# Tuning a minibinder against a transferrin-binding protein B domain-containing protein

The target is Transferrin-binding protein B C-lobe/N-lobe beta barrel domain-containing protein.

Target sequence, possibly a single domain: MSPKRTMRPQVEMMDSRVLLSGLHPLQRKFVDLTGPLMRHDAWSAPKSTGRSAYVYNFQGSGGLAAMGAVQTSGSVTDTVRAGAHSYRGNLTLANTQGSVKITIRADSYKITGGTGAFKGATGLGGVAFGTRSNGELAGLALNADM

Starting binder: MNKDDFDWDKFKKVFKELLEVLEKNGYSSKEEYEKELEELEEIYEEKDPEDAFEFMYEVIYKYRKNIKKNKKAYELRKKLFKIEADYYVKNQ

The two are predicted to dock like this:
Amino acid sequence: MSPKRTMRPQVEMMDSRVLLSGLHPLQRKFVDLTGPLMRHDAWSAPKSTGRSAYVYNFQGSGGLAAMGAVQTSGSVTDTVRAGAHSYRGNLTLANTQGSVKITIRADSYKITGGTGAFKGATGLGGVAFGTRSNGELAGLALNADM
Amino acid sequence: MNKDDFDWDKFKKVFKELLEVLEKNGYSSKEEYEKELEELEEIYEEKDPEDAFEFMYEVIYKYRKNIKKNKKAYELRKKLFKIEADYYVKNQ
Repeated sequence: MSPKRTMRPQVEMMDSRVLLSGLHPLQRKFVDLTGPLMRHDAWSAPKSTGRSAYVYNFQGSGGLAAMGAVQTSGSVTDTVRAGAHSYRGNLTLANTQGSVKITIRADSYKITGGTGAFKGATGLGGVAFGTRSNGELAGLALNADM
Repeated sequence: MNKDDFDWDKFKKVFKELLEVLEKNGYSSKEEYEKELEELEEIYEEKDPEDAFEFMYEVIYKYRKNIKKNKKAYELRKKLFKIEADYYVKNQ
């Protein structure tokens, strides 16, 4: 039986003596988005926008380290050249306490905003793209870096 | 074979190759390499994908700066994450 491994540190602590309530960098916090995001089966076929470029409506759900269960929305564009996929996209990840927005470029994501409990969220990391046997994008695996 | 969506031999091969690159470039000590390889062998024997991914995250985080600067290590990291992504797609 393998023991459960320790997760990376998720939150930086600030000394309360230096907290400046009007300077929102003091409210910034790393949000660990490690985990899967799955695209729901009920989706339209990707739209071609030219040779080998397809746009996916990424509606779905996932489970992320800092957010737990989330609903996802947004889009991912898959550009294929010589059999190689290049992805970019924008997703919103939401739970009952707030939301986090990310941009995806190639094999990376970056947090670009947050609401509610995730106001001031920061983070970046890697993205891997899971596909069905027919090549359709069906999921992402995020791995937070920092 | 009944868990067709997770290729344990490929996972072990790619991960072992990453550990070798880290040690060859001096990013890990020989002692660290041996301990990490031993853990990988235990994971391979137990065949629990969630434990495998937790260990993968742990190692990639530990060496994150060196992996980012080394082209081979970075490509191996990408291969490991692709194996994970495909696993989740097939097992959801």

All structures and binding changes here are computed predictions, not laboratory measurements.

## 1. Binder position 74

Should I prioritize leucine in place of Tyr74 when choosing which binders to make?

Result: No, predicted binding falls. Tyr74, on helix 4, hydrogen-bonds to the target's Asp107. Leucine has no polar group to offer, which may explain why this mutant cannot be placed reliably on the target. The template, meaning the best design so far, changes only when a swap improves on it, so it remains the starting binder.

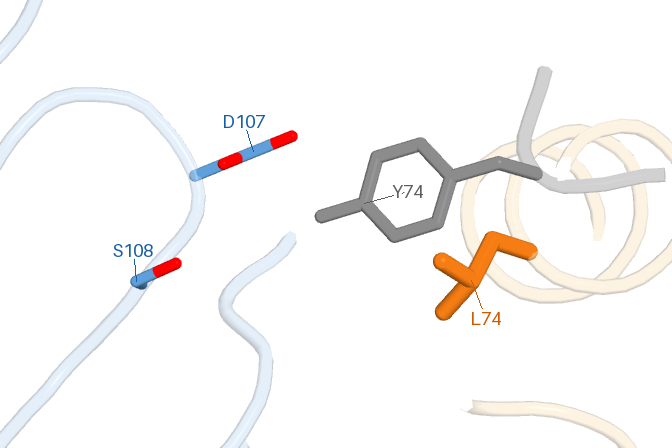
Leucine in place of Tyr74, with the old side chain gray, the new one orange, and target residues Asp107 and Ser108 blue. These views use one predicted model apiece and draw its polar contacts as dashes; the discussion ignores those that don't recur across predictions.

## 2. Binder position 85

Is the mutant with methionine in place of Ala85 predicted to be the better binder?

Result: No, it is predicted to be worse. Ala85, on helix 4, sits against the target's strand residues Ala128 and Phe129. With methionine the binding mode becomes uncertain, suggesting too little room for a long side chain.

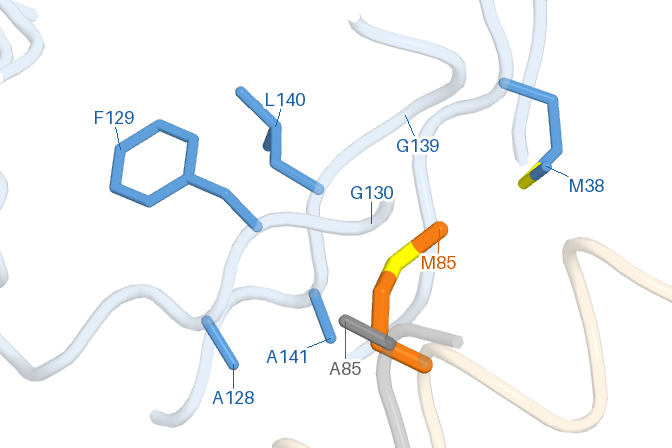
Methionine in place of Ala85, with target residues including Ala128, Phe129 and Ala141.

## 3. Binder position 64

Does binding get worse or better with tryptophan in place of Arg64?

Result: Worse, according to the prediction. Arg64, on helix 3, only grazes the target's Asp145 and Met146, yet the mutant has no dependable placement. Lost charge or added bulk could matter, but such faint contacts do not settle it.

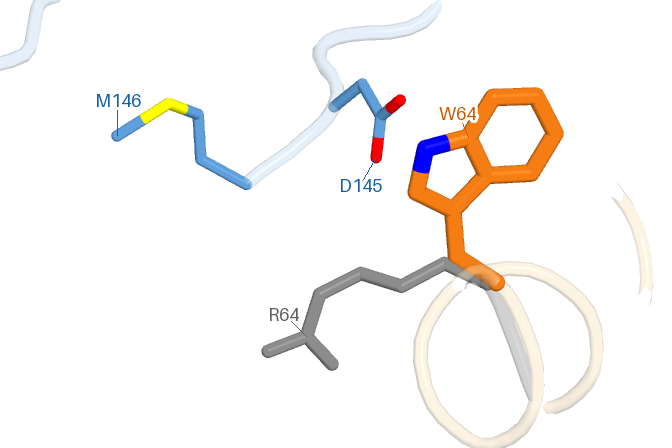
Tryptophan in place of Arg64, overlaid on the template's pose beside target Asp145 and Met146.

## 4. Binder position 61

Does lysine in place of Tyr61 impair binding to the target?

Result: No, it improves predicted binding. Tyr61, on helix 3, lies against the target's Arg8, Pro9 and Met146. Lysine keeps only Met146, and the binder's Glu54 leaves target Arg5. Lost contacts do not explain a gain, though a positive charge may suit the neighborhood of target Asp145. Lys61 joins the template.

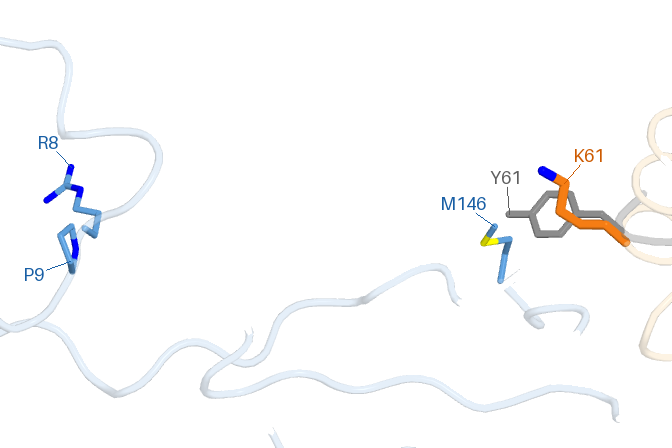
Lysine in place of Tyr61, with target Arg8, Pro9 and Met146.

## 5. Binder position 61

Does methionine in place of Lys61 deserve priority?

Result: No, predicted binding falls sharply. Lysine rests against target Met146, whereas methionine leaves the complex poorly defined. Lysine outperforms both uncharged residues here, which suggests that its charge matters more than hydrophobic surface. The template keeps Lys61.

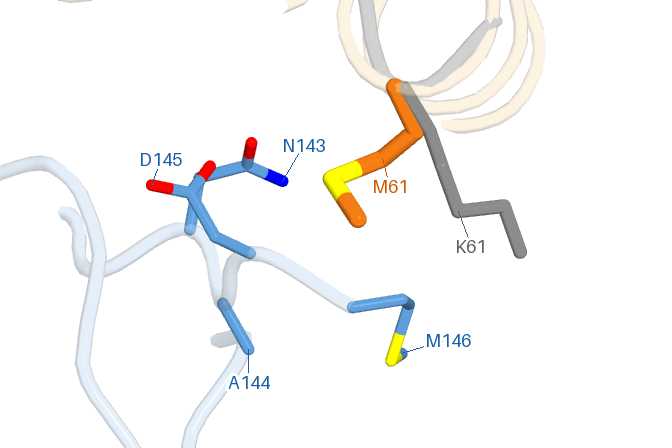
Methionine in place of Lys61, overlaid on the template's pose beside target Asn143 through Met146.

## 6. Binder position 78

Is glutamate in place of Lys78 predicted to make a better binder?

Result: No, the prediction is far worse. Lys78, on helix 4, lies against target Asp107 and forms a salt bridge with it. Glutamate would bring like charges together, a plausible reason that no trustworthy complex emerges.

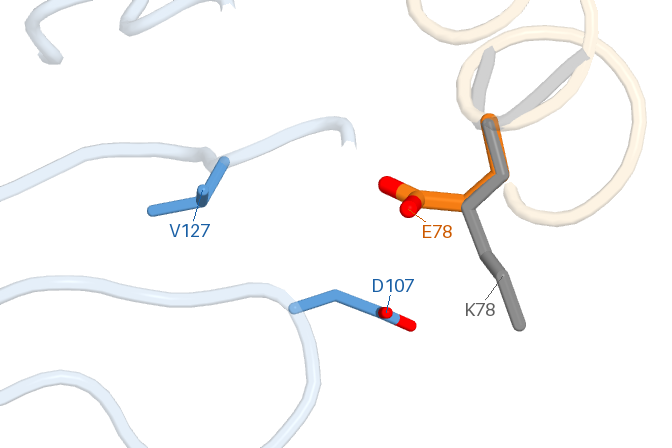
Glutamate in place of Lys78, overlaid on the template's pose beside target Asp107 and Val127.

## 7. Binder position 89

Can you tell whether binding gets worse or better with phenylalanine in place of Val89?

Result: It is expected to get worse. Val89, on helix 4, nestles among the target's Met38, Gly130, Arg132 and Ala138. The ring adds target Leu37, Gly139 and Leu140 but loses Arg132, and the binder's Asp86 loses its hydrogen bond to the backbone of target Thr131. The extra packing apparently does not repay those losses.

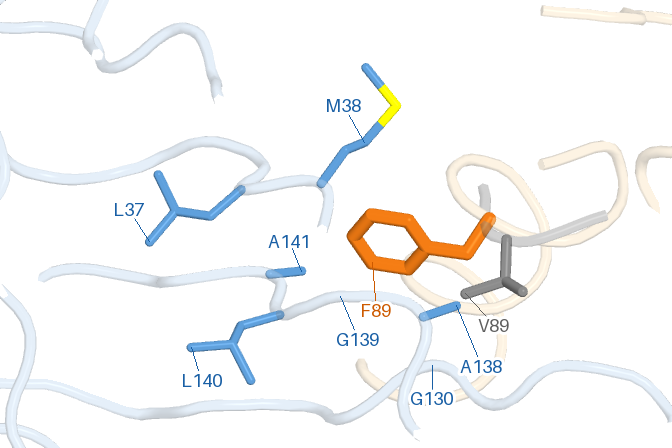
Phenylalanine in place of Val89, with target residues including Leu37, Met38, Gly139 and Leu140.

## 8. Binder position 81

Does tyrosine in place of Phe81 impair binding?

Result: Yes, modelled binding is impaired. Either ring reaches from helix 4 to target Asn143, so the contacts do not explain the difference. One possibility is that the added hydroxyl is partly buried without a partner.

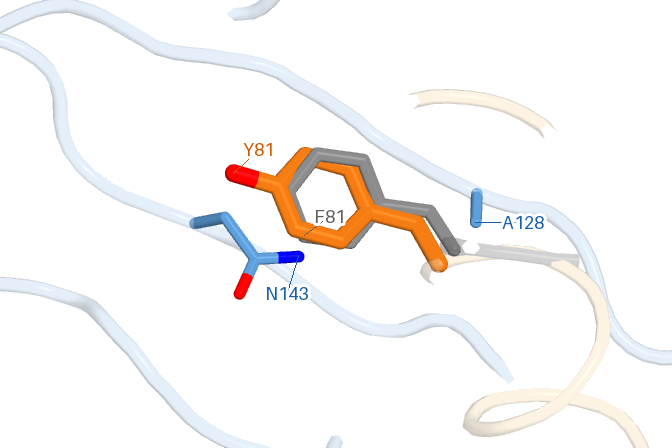
Tyrosine in place of Phe81, with target Ala128 and Asn143.

## 9. Binder position 82

Should I prioritize the mutant with phenylalanine in place of Lys82?

Result: No, computed binding drops steeply. In the template, Lys82 on helix 4 hydrogen-bonds to the target's Phe129 backbone and to Thr131. Phenylalanine can make neither bond, and the mutant's placement is unreliable. This target strand seems to need a hydrogen-bond donor.

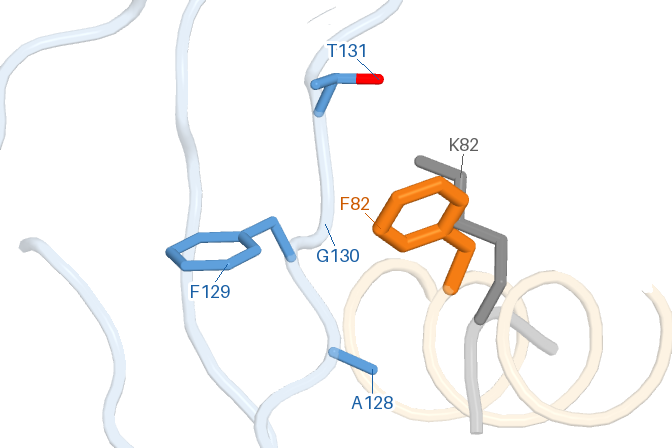
Phenylalanine in place of Lys82, with target Ala128 through Thr131.

## 10. Binder position 77

Is the mutant with glutamine in place of Arg77 predicted to bind better?

Result: No, it is predicted to bind far worse. Arg77, on helix 4, merely brushes target Gly126, yet glutamine leaves the docking in doubt. That contact cannot account for so large an effect, though arginine's charge or reach might.

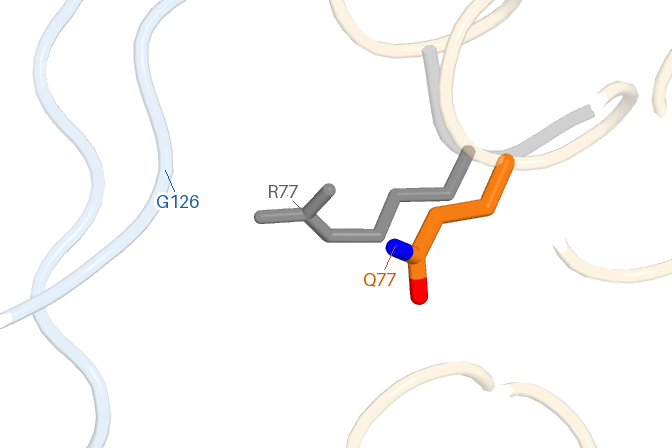
Glutamine in place of Arg77, with target Gly126.

## 11. Binder position 86

Does binding get worse or better with arginine in place of Asp86?

Result: Much worse, by prediction. Asp86, on helix 4, accepts a hydrogen bond from the backbone of target Thr131. Arginine is a long, positive donor that probably cannot fill this role, and the mutant finds no convincing fit.

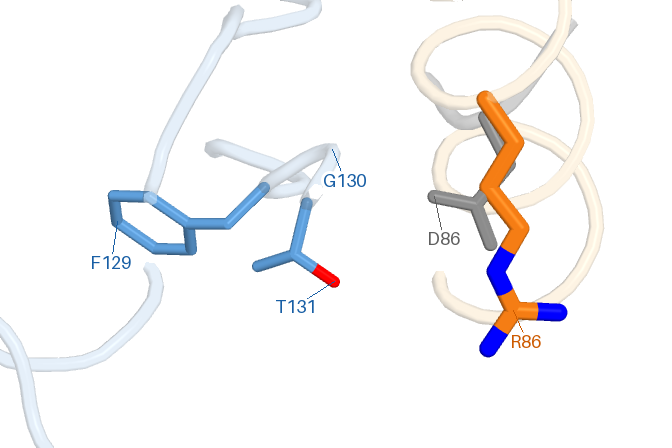
Arginine in place of Asp86, with target Phe129, Gly130 and Thr131.

## 12. Binder position 88

Does lysine in place of Tyr88 impair binding?

Result: Yes, predicted binding is severely impaired. Tyr88, on helix 4, covers the target's Pro36 and Met38. With lysine the arrangement is uncertain, perhaps because a slender chain covers this nonpolar patch less well than a flat group.

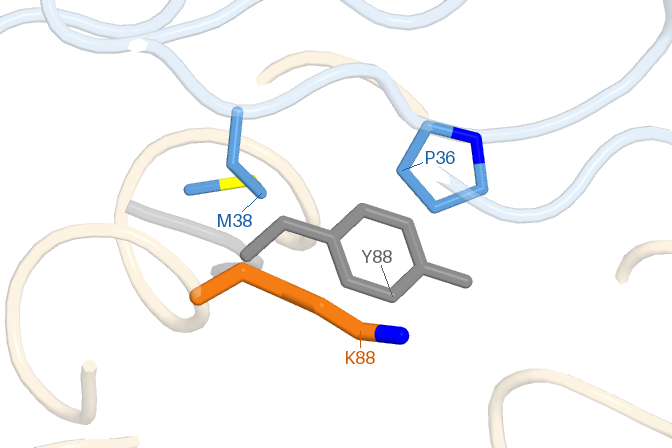
Lysine in place of Tyr88, with target Pro36 and Met38.

## 13. Binder position 78

Is phenylalanine in place of Lys78 a swap to prioritize?

Result: No, expected binding falls greatly. The ring cannot reproduce the salt bridge to target Asp107, and no clear binding mode appears. Both a neutral and an acidic replacement fare badly, so the positive charge itself seems important.

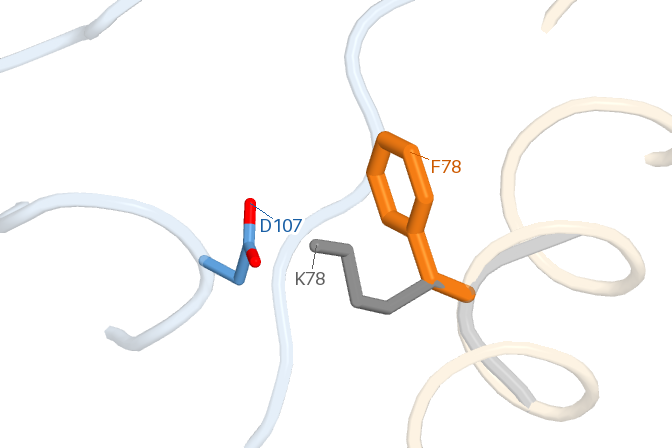
Phenylalanine in place of Lys78, overlaid on the template's pose beside target Asp107.

## 14. Binder position 5

Is the mutant with asparagine in place of Asp5 predicted to be the better binder?

Result: Yes, it is predicted to be far better. Neither residue at this loop position touches the target consistently, but the binder shifts. Its Tyr57 and Phe81 now meet target Met146, and its Arg77 hydrogen-bonds to that residue's backbone. Removing a negative charge may act indirectly, although the contacts do not show how. Asn5 joins Lys61 in the template.

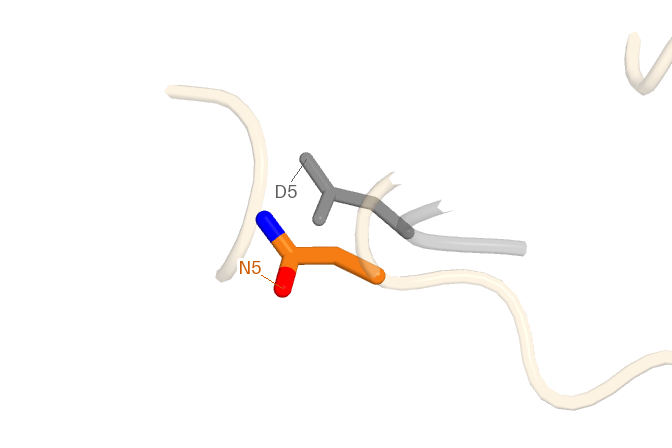
Asparagine in place of Asp5, with no target residue near enough to draw.

## 15. Binder position 77

Can you tell whether binding gets worse or better with leucine in place of Arg77?

Result: The prediction is much worse. Arg77 now hydrogen-bonds to the backbone of target Met146, which a leucine side chain cannot do, and the mutant lacks a reliable orientation. Since polar glutamine also fared badly, a long, positive side chain seems to be needed.

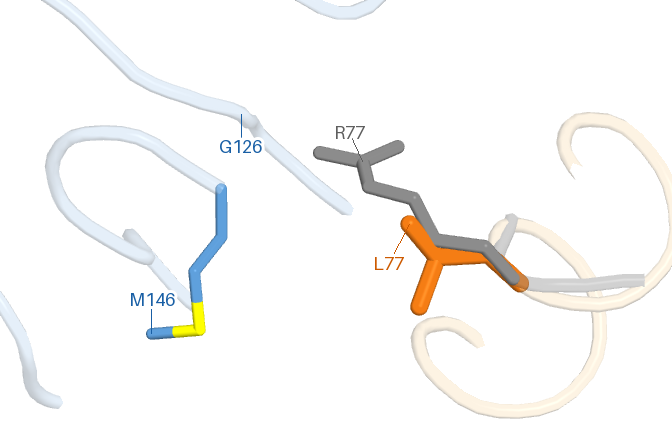
Leucine in place of Arg77, overlaid on the template's pose beside target Gly126 and Met146.

## 16. Binder position 86

Does serine in place of Asp86 impair binding?

Result: Yes, computed binding suffers heavily. Serine loses the bond to the target's Thr131 backbone and makes no lasting contact, probably because it is too short. The binder moves, bringing its Arg64 against target Asp145 while its Arg77 bonds to target Asn143 and Asp145. Meanwhile its Tyr57 and Lys61 leave target Met146, and its Tyr74 releases target Asp107.

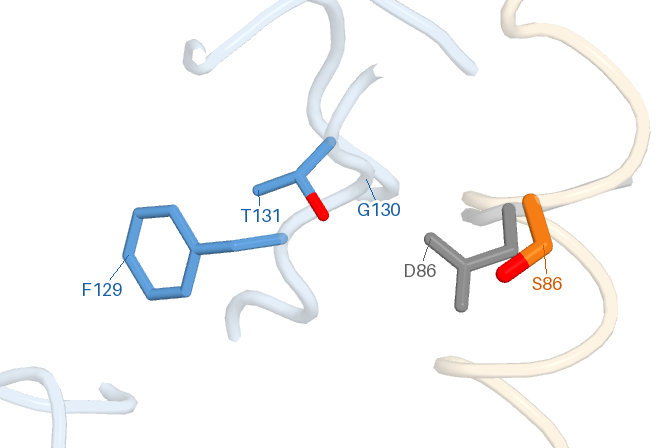
Serine in place of Asp86, with target Phe129, Gly130 and Thr131.

## 17. Binder position 92

Should I prioritize glutamate in place of Gln92?

Result: No, predicted binding falls. The binder's last residue still touches target Met38 and gains a salt bridge to target Arg132. As the binder shifts, its Arg64 and Arg77 engage target Asp145, but its Tyr57 and Lys61 lose target Met146 and its Tyr74 loses target Asp107. New salt bridges evidently do not guarantee a gain, and the contacts leave the cause unclear.

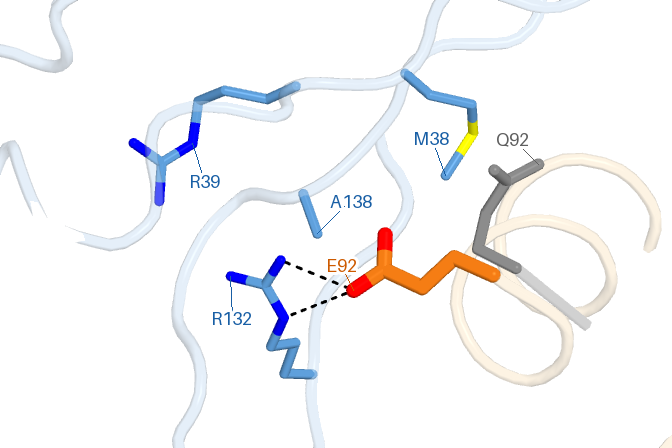
Glutamate in place of Gln92, with target Met38, Arg39, Arg132 and Ala138.

## 18. Binder position 88

Is arginine in place of Tyr88 predicted to make a better binder?

Result: Yes, it is predicted to be better. Arginine keeps the target's Pro36 and Met38 while giving up Ala141. Its flat guanidinium group may mimic the ring better than lysine did, although lysine was tried on an earlier template.

The binder also repositions. Its Arg64 forms a salt bridge with target Asp32 and settles against target Ala144, hydrogen-bonding to the backbone there. These gains may outweigh the separation of binder Tyr57 and Lys61 from target Met146, and of binder Tyr74 from target Asp107. Arg88 joins the template.

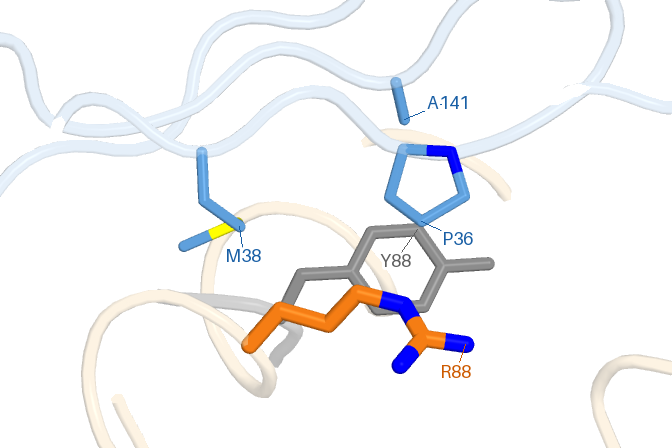
Arginine in place of Tyr88, with target Pro36, Met38 and Ala141.

## 19. Binder position 92

Does binding get worse or better with aspartate in place of Gln92?

Result: Most likely neither, as the predictions are comparable. In this template, Gln92 touches target Met38 and hydrogen-bonds to the backbone of target Arg39. Aspartate keeps the packing but loses the bond, while the binder's Val89 picks up target Thr131, perhaps compensating. The template keeps Gln92.

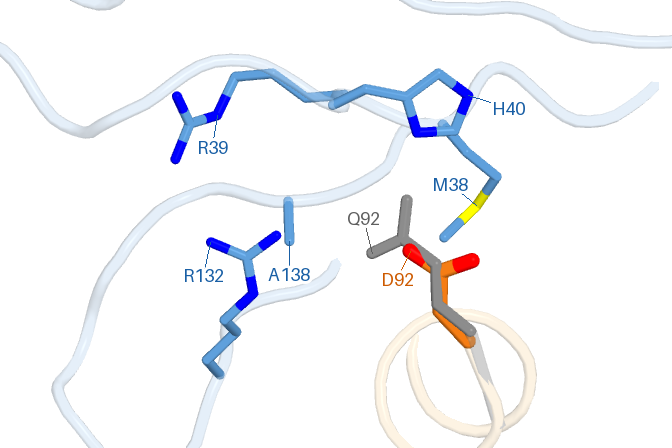
Aspartate in place of Gln92, with target residues including Met38, Arg39 and Arg132.

## What the predictions favor

The best design carries asparagine in place of Asp5, lysine in place of Tyr61 and arginine in place of Tyr88. It is predicted to bind far better than the starting binder, with a confidently modelled interface.

Final binder: MNKDNFDWDKFKKVFKELLEVLEKNGYSSKEEYEKELEELEEIYEEKDPEDAFEFMYEVIKKYRKNIKKNKKAYELRKKLFKIEADYRVKNQ

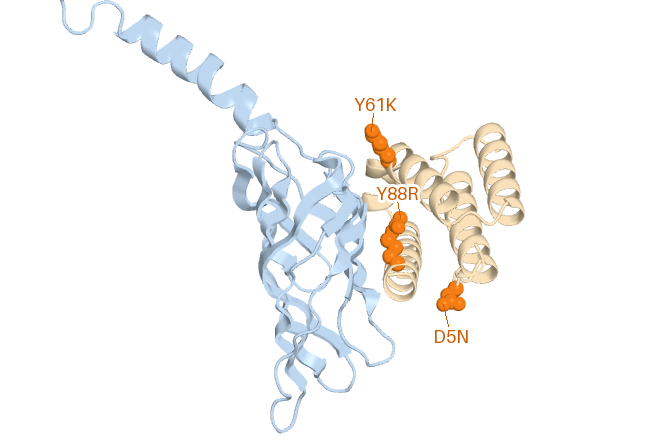
The whole final complex, with the target pale blue, the binder pale orange and the swapped side chains as orange spheres.

The predictions favor a binder that lays helix 4 across the target's strands, with positive side chains facing acidic and backbone groups. Binder Arg77 pairs with target Asn143 and Asp145, Lys78 with target Asp107, and Lys82 with the target's Phe129 backbone. From helix 3, binder Arg64 reaches target Asp32 and Ala144, while Tyr57 and Lys68 add packing. Binder Tyr74, which ends up hydrogen-bonded to target Asp145, is preferred to leucine.

The packing positions appear sensitive to size and shape. The predictions favor phenylalanine at binder position 81, little alanine at 85, compact valine at 89, and a flat-ended side chain at 88, preferably arginine, over target Pro36 and Met38. They also favor Asn5, Lys61 and Asp86 in the binder, although none is among the main contacts of the final complex.

The swaps to avoid, by these predictions, are those that remove the binder's positive charges at 61, 64, 77, 78 or 82, add bulk at 85 or 89, add a hydroxyl at 81, put lysine at 88, or replace the short acidic side chain at 86. An acidic residue at 92 brings no predicted benefit.